The target is a protein from bdelloid rotifers that contains a cation-transporting P-type ATPase N-terminal domain; the sequence used may be just one domain. Its site is mostly helices and loops, and the binder is a 67-residue minibinder. All structures and binding effects here are computed, not measured.

Target sequence: MSTPGSSFTVTKEQLAELAESRGRDFRERDRILSSHGEIEGLLRKLRVSNVSQGLNESDKTDLAERRSTFGENRYSRTDLNRQATVLRNGKVQHIPIVELVVGDICPLRIGDRIPGDGLAIESDSLKIDESPLTGETDLVNKPIGDILLADTDVKIGSGKMVVIGVGINSAVGSIDRLFS

Starting binder: MKKIIARLKDGTVIIFTKDGDFIRIEKFNPDGSRALYEPNRMSAEEFFNAELIMSIIKDNADRITVQ

Co-folded model of the target and the binder:
Amino acid sequence: MSTPGSSFTVTKEQLAELAESRGRDFRERDRILSSHGEIEGLLRKLRVSNVSQGLNESDKTDLAERRSTFGENRYSRTDLNRQATVLRNGKVQHIPIVELVVGDICPLRIGDRIPGDGLAIESDSLKIDESPLTGETDLVNKPIGDILLADTDVKIGSGKMVVIGVGINSAVGSIDRLFS
Amino acid sequence: MKKIIARLKDGTVIIFTKDGDFIRIEKFNPDGSRALYEPNRMSAEEFFNAELIMSIIKDNADRITVQ
Repeated sequence: MSTPGSSFTVTKEQLAELAESRGRDFRERDRILSSHGEIEGLLRKLRVSNVSQGLNESDKTDLAERRSTFGENRYSRTDLNRQATVLRNGKVQHIPIVELVVGDICPLRIGDRIPGDGLAIESDSLKIDESPLTGETDLVNKPIGDILLADTDVKIGSGKMVVIGVGINSAVGSIDRLFS
Repeated sequence: MKKIIARLKDGTVIIFTKDGDFIRIEKFNPDGSRALYEPNRMSAEEFFNAELIMSIIKDNADRITVQ
């Protein structure tokens, strides 16, 4: 069977560009997001039809297509025993972190370590400790539309993100990939 | 800090250079040919201050030169 619905209308390179805008001018992030039709347009390009449901866990073709198109959430330093919290089929689930795919919806709560690069789609005073990746010791506010980086920590508030980068295609994994 | 040169055991060289406010990343094959060139890859402040990034470099490099 060919890959029905396989043409996501956004590429992993475009998602990486969006994630990398975090380290640049916030107006550049806003321009890039607008070029995709804002959050709702990007969600359509990722074939995420209902953020309150998340992905359909029983649609194994869709999950496999996401892994093929955007990569697996694995690089050399990935803790294979770690779990990620996702929303799938309308239920909060804990999955092996390596099974996280682009397009997954991740609810975020105090104490969570972010499992992949994401775009904030909900934010209730969400503040992140980004010091592992940025050296910034002050907590960083993450309103809707801001970029969340894998391996940073939720310290205040709550929210949701859509995953836009995993594994070697995440900010942290891409640095590790240079050495392979 | 302006430059980090990471040398791998196989002769691969990865160079992280401060170019204004941003990092330029260059990767060279053991034969000296360029494998990768990424200007303005990320904020220099983020790169040089980020312990996780620096630990990745230290864990993977055989020899590191810092300027």

Initially, the binder's strands and second helix cover target Ile175, Leu178 and Phe179, while binder Glu46 and Asp59 form salt bridges with target Arg22 and Arg77. Each round mutates the template, the best binder so far, which changes only where stated.

Round 1 changes Ala50 to Ser and Asp59 to Arg, and the design ranks better. In a binder loop, Ala50 rests against target Leu133 and Thr134; serine adds a hydrogen bond to that leucine's backbone. In the second helix, Arg59 replaces the salt bridge to target Arg77 with a like-charge pairing. The hydrogen bond is the easier gain to explain, but neither mutation is isolated. Both enter the template.

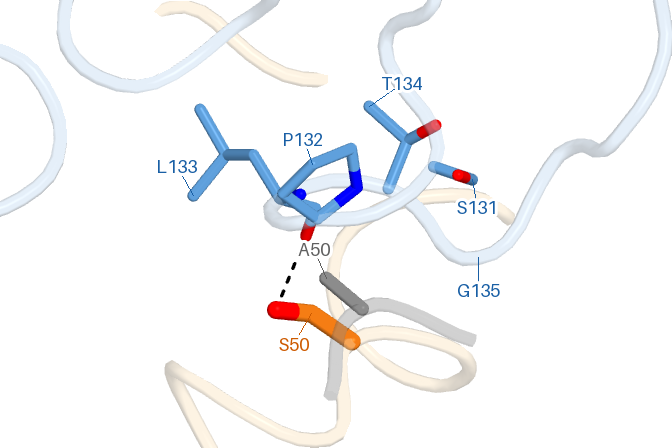
Ala50 to Ser near target Leu133 and Thr134, with the old side chain gray, the new one orange and target residues blue. Dashes in these pictures mark polar contacts in a single prediction; the discussion ignores those that don't recur across predictions.

Round 2 makes Arg41 to Phe and Met42 to Leu, and predicted binding is stronger. Loop residue 41 gives up salt bridges to target Glu20 and Asp117, but its ring keeps contact with target Leu149 and Ala171 and reaches Val172 and Ile175. This largely nonpolar patch plausibly suits an aromatic group. Leu42, like methionine, touches target Leu133. Both mutations are kept.

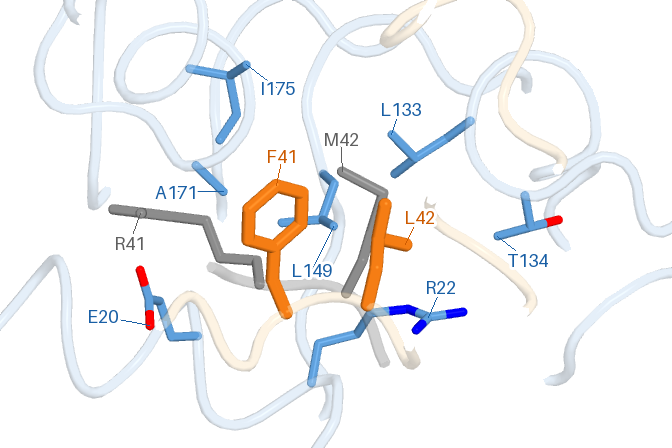
Arg41 to Phe and Met42 to Leu, with target Glu20, Leu133, Leu149 and Ile175.

With Tyr37 to Gln and Leu52 to Gln, round 3 ranks about level with the template. Strand residue 37 loses most of its contact with target Leu178. Helix residue 52 leaves target Pro132, Leu133 and Asp151 for Val172. A new salt bridge from binder Arg59 to target Asp176 may offset the losses. The template stays.

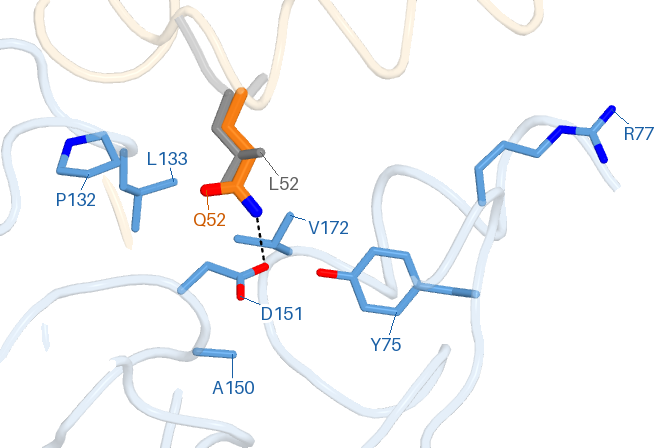
Leu52 to Gln among target Pro132, Leu133, Asp151 and Val172.

Round 4 combines Lys27 to Ile, Tyr37 to Val, Glu46 to Leu and Leu52 to Trp, and scores far below the template. No reliable pose emerges. The mutations remove the groups that hydrogen-bond to the backbone of target Leu178 and Ser180 and pair with target Arg22, and tryptophan may crowd target Pro132. The blame cannot be divided.

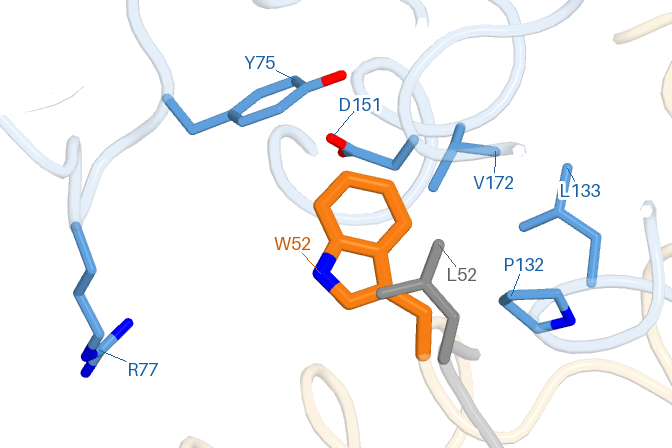
Leu52 to Trp with target Arg77, Pro132 and Leu133.

Round 5 tries Ile53 to Glu alone, and predicted binding is far weaker. The isoleucine, in the second helix, lies against target Ile175; with glutamate, the binder cannot be placed confidently. Burying a charge against that nonpolar side chain is the likely cost.

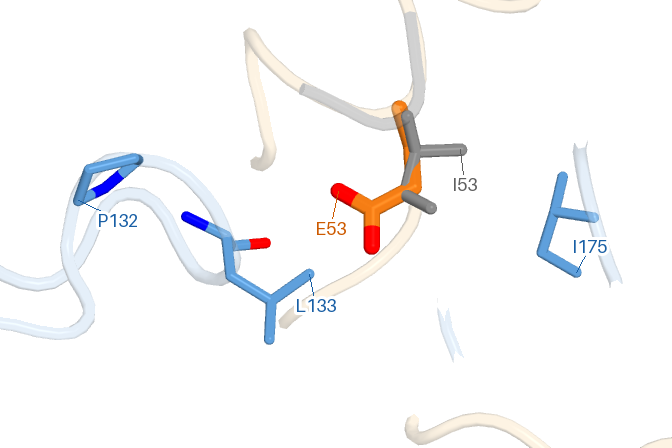
Ile53 to Glu, laid onto the earlier pose, with target Pro132, Leu133 and Ile175.

In round 6, Leu42 to Ile, Asn49 to Gln, Ile57 to Arg and Asn60 to Gly together rank far worse. In the template, Leu42 touches target Leu133, Asn49 grazes target Thr134, and Ile57 and Asn60 meet target Phe179. The variant's pose is uncertain. A charge beside that ring and a helix-loosening glycine are both plausible causes.

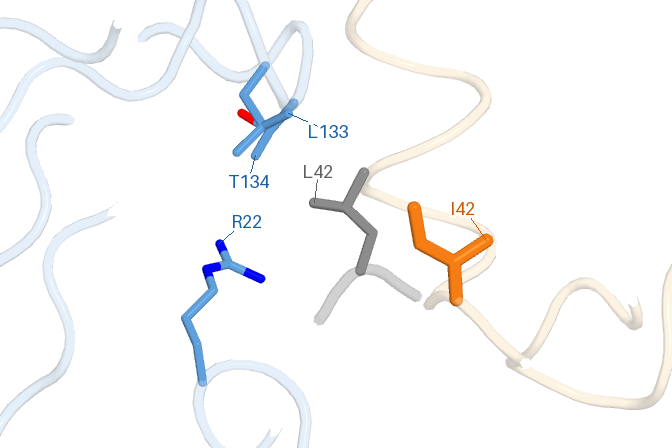
Leu42 to Ile, laid onto the earlier pose, near target Arg22, Leu133 and Thr134.

Round 7 brings Ile14 to Met, Phe41 to Tyr, Glu46 to Thr and Leu52 to Trp, and comes out far behind in the prediction. Several contacts are altered at once, including those of Ile14 with target Leu178 and Phe179 and of Phe41 with its nonpolar patch. There is no dependable pose to inspect. Trp52 is again a suspect, though not isolated.

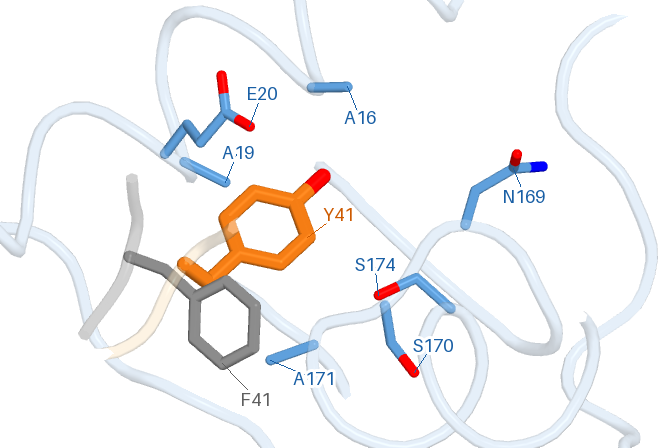
Phe41 to Tyr with target Glu20, Ala171 and Ser174.

Round 8 makes Leu8 to Gly, Pro39 to Ile, Ser50 to Gly and Leu52 to Glu, and scores below the template. The glycines give up strand packing on target Phe179 and the hydrogen bond to target Leu133. Glu52 keeps its backbone bond to target Pro132 but leaves Asp151. New contact between Ile39 and target Ile175 apparently does not compensate.

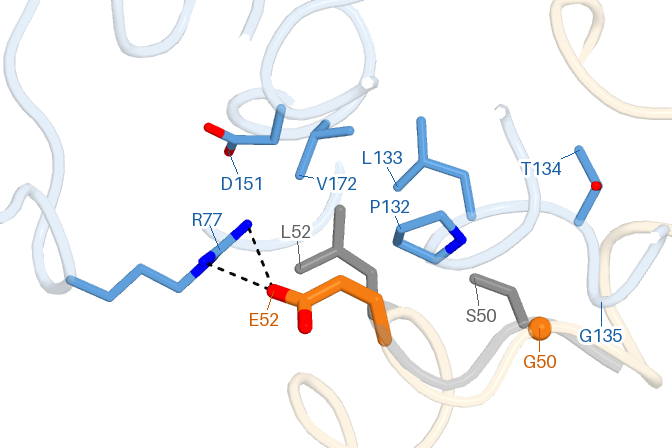
Leu52 to Glu and Ser50 to Gly beside target Pro132, Leu133 and Asp151.

For Leu8 to Phe with Tyr37 to Met, in round 9, predicted binding is much weaker. The original strand residues touch target Phe179 and Leu178 respectively, and the variant finds no convincing placement. A ring may be too bulky at position 8, but losing the tyrosine could also matter.

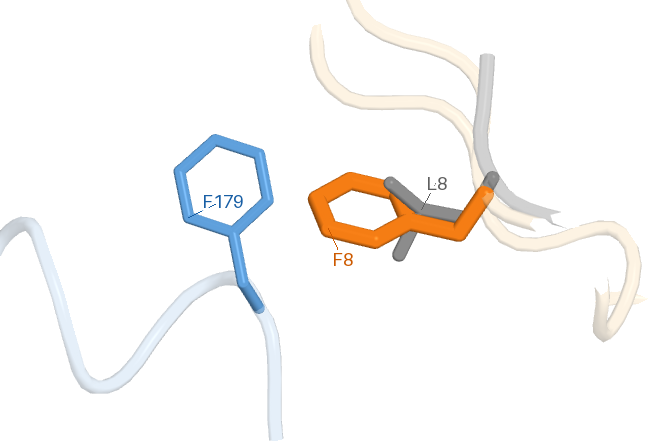
Leu8 to Phe, laid onto the earlier pose, beside target Phe179.

Round 10 changes only Phe16 to Tyr and ranks far worse. Phenylalanine, on the second strand, presses against target Leu178 and Phe179, whereas tyrosine only brushes the latter. The sole chemical difference is a hydroxyl, which suggests that this nonpolar cluster lacks room or a partner for it.

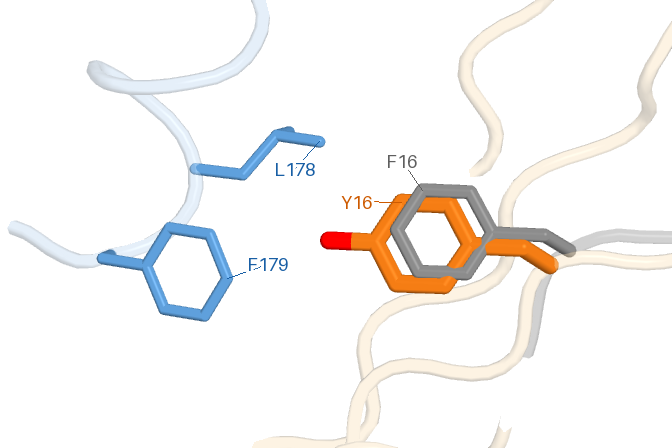
Phe16 to Tyr with target Leu178 and Phe179.

Round 11 pairs Ile25 to Phe with Glu46 to Asp and comes out behind in the prediction. Strand residue 25 keeps target Leu178 and adds Ile175. In the first helix, the shorter Asp46 loses the salt bridge to target Arg22 and sits near target Glu136. Repulsion is a reasonable explanation, although the larger ring may contribute.

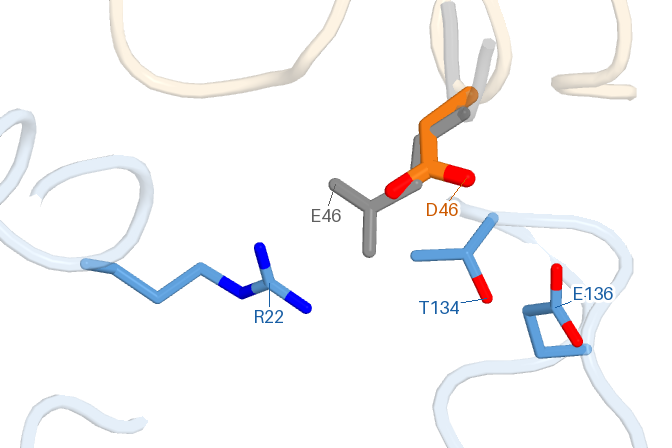
Glu46 to Asp among target Arg22, Thr134 and Glu136.

Ile53 to Tyr, in round 12, scores far below the template. Tyrosine still touches target Ile175, but binder Phe41 loses its backbone bond to target Arg22 and its packing on Leu149 and Ala171. The bulk seems to shift the interface. Together with the glutamate result, this points to a compact, nonpolar residue at 53.

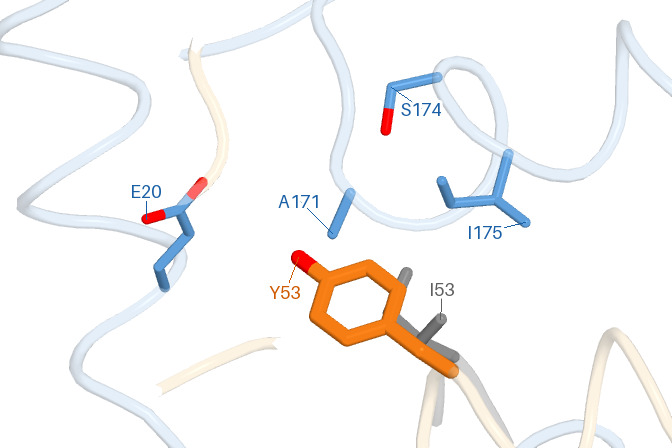
Ile53 to Tyr, with the old binder laid onto the new pose, near target Ala171 and Ile175.

Round 13 tries Glu46 to Gln, and predicted binding is stronger. The salt bridge to target Arg22 goes, contact with target Thr134 stays, and the amide hydrogen-bonds to target Glu136. A neutral donor probably suits this acidic neighbour better than either glutamate or aspartate does. Gln46 joins the template.

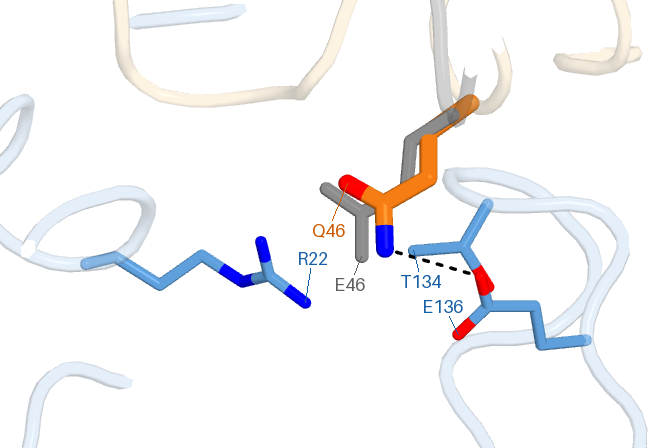
Glu46 to Gln among target Arg22, Thr134 and Glu136.

Round 14 combines Arg7 to Tyr, Asn40 to Lys, Ser43 to Thr and Leu52 to Ile, and comes out ahead in the prediction. Loop residue 40 keeps its backbone bond to target Glu20, adds one to Gly23 and leans on Arg24. Ile52 retains target Pro132 and Leu133 while exchanging Asp151 for Arg77 and Val172. Binder Tyr37 leaves target Leu178 to hydrogen-bond with Glu20 and Ser174. Positions 7 and 43 make no consistent target contact before or after. No single mutation can be credited, and all four carry forward.

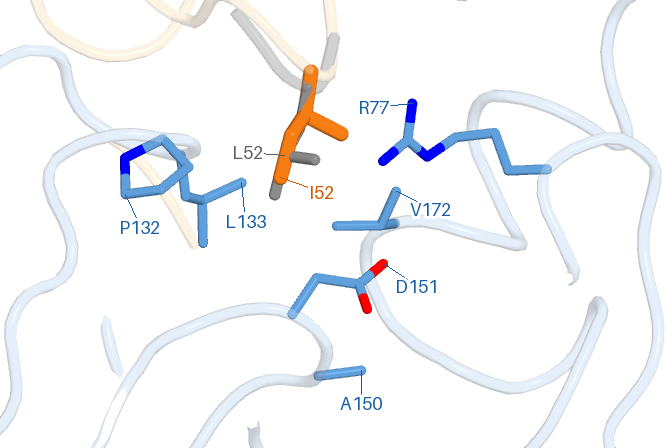
Leu52 to Ile with target Arg77, Pro132, Leu133 and Val172.

In round 15, binder Phe22 to Pro ranks worse. The ring only skims target Gly23 and Arg24, and proline makes no lasting contact. Binder Tyr37 also loses its bonds to target Glu20 and Ser174. Proline lacks a backbone NH and may distort the third strand, so the effect could be indirect.

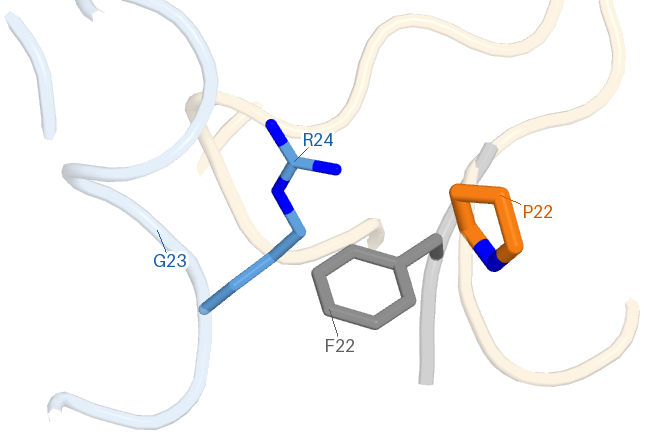
Phe22 to Pro near target Gly23 and Arg24.

Round 16 changes Arg59 to His, and predicted binding is far weaker. Histidine rests on target Arg77 and removes the like-charge pairing, so the local contacts do not explain the result. Farther away, binder Tyr37 again loses its hydrogen bonds, perhaps reflecting a shifted pose.

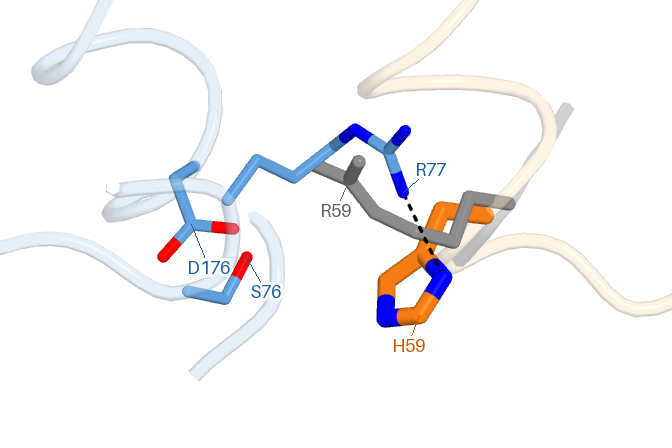
Arg59 to His with target Ser76, Arg77 and Asp176.

Round 17 makes Leu8 to Met and Ile52 to Gln, and scores far below the template. Leu8 normally meets target Phe179, and Ile52 sits among target Arg77, Pro132, Leu133 and Val172; the variant has no trustworthy pose. Gln52 is tolerated in round 3, which casts suspicion on Met8, but the background differs and the cause stays open.

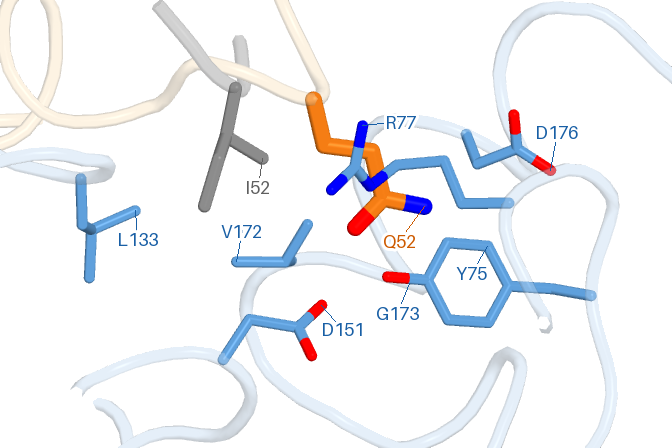
Ile52 to Gln, laid onto the earlier pose, with target Arg77, Leu133 and Val172.

With Leu42 to Lys and Arg59 to Lys, round 18 ranks far worse. Residue 42 abandons target Leu133 for Gly23 and Arg24, while residue 59 moves from beside target Arg77 to bond with the backbone of Ser76. Binder Tyr37 loses its hydrogen bonds too. Lost nonpolar packing may contribute, though the mutations are not separated.

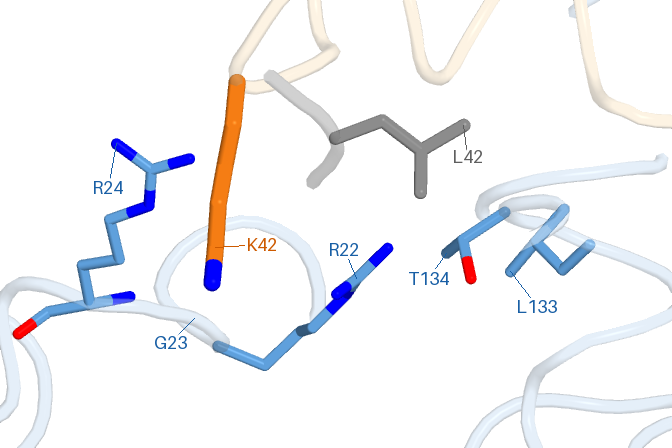
Leu42 to Lys with target Gly23, Arg24 and Leu133.

The best design is the template from round 14, which ranks far better than the start and has a confidently predicted interface. It carries Tyr7, Lys40, Phe41, Leu42, Thr43, Gln46, Ser50, Ile52 and Arg59.

Final binder: MKKIIAYLKDGTVIIFTKDGDFIRIEKFNPDGSRALYEPKFLTAEQFFNSEIIMSIIKRNADRITVQ

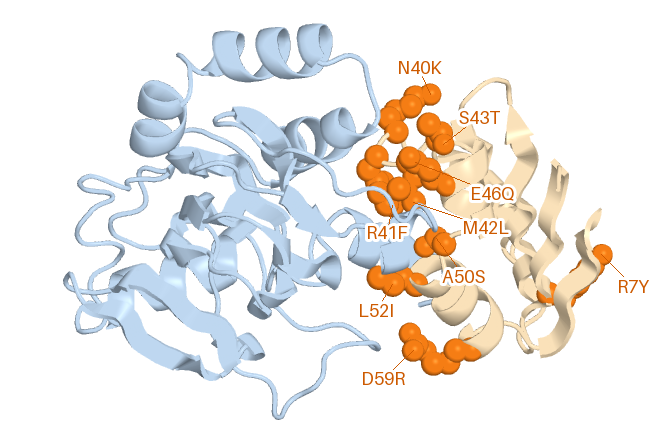
The final complex, with the target pale blue, the binder pale orange and side chains that differ from the start as orange spheres.

The predictions favor a closely fitted nonpolar surface over target Ile175, Leu178 and Phe179, supplied by binder Leu8, Ile14, Phe16, Ile25, Ile53 and Ile57. Alongside it, the preferred designs place a phenyl ring at 41 against target Leu149 and Ala171, and aliphatic side chains at 42 and 52 against target Leu133. Around this core they favor neutral hydrogen bonders: Gln46 to target Glu136 and Arg22, Ser50 to the backbone of target Leu133, and Tyr37 to target Glu20 and Ser174. Of the gains, only Gln46 is isolated.

Single mutations argue against a hydroxyl at binder position 16, an acid or large ring at 53, proline at 22, and histidine for Arg59, despite that arginine's awkward charge pairing. Combined mutations suggest, less firmly, keeping leucine at 8 and avoiding lysine at 42, aspartate at 46, tryptophan at 52 and arginine at 57.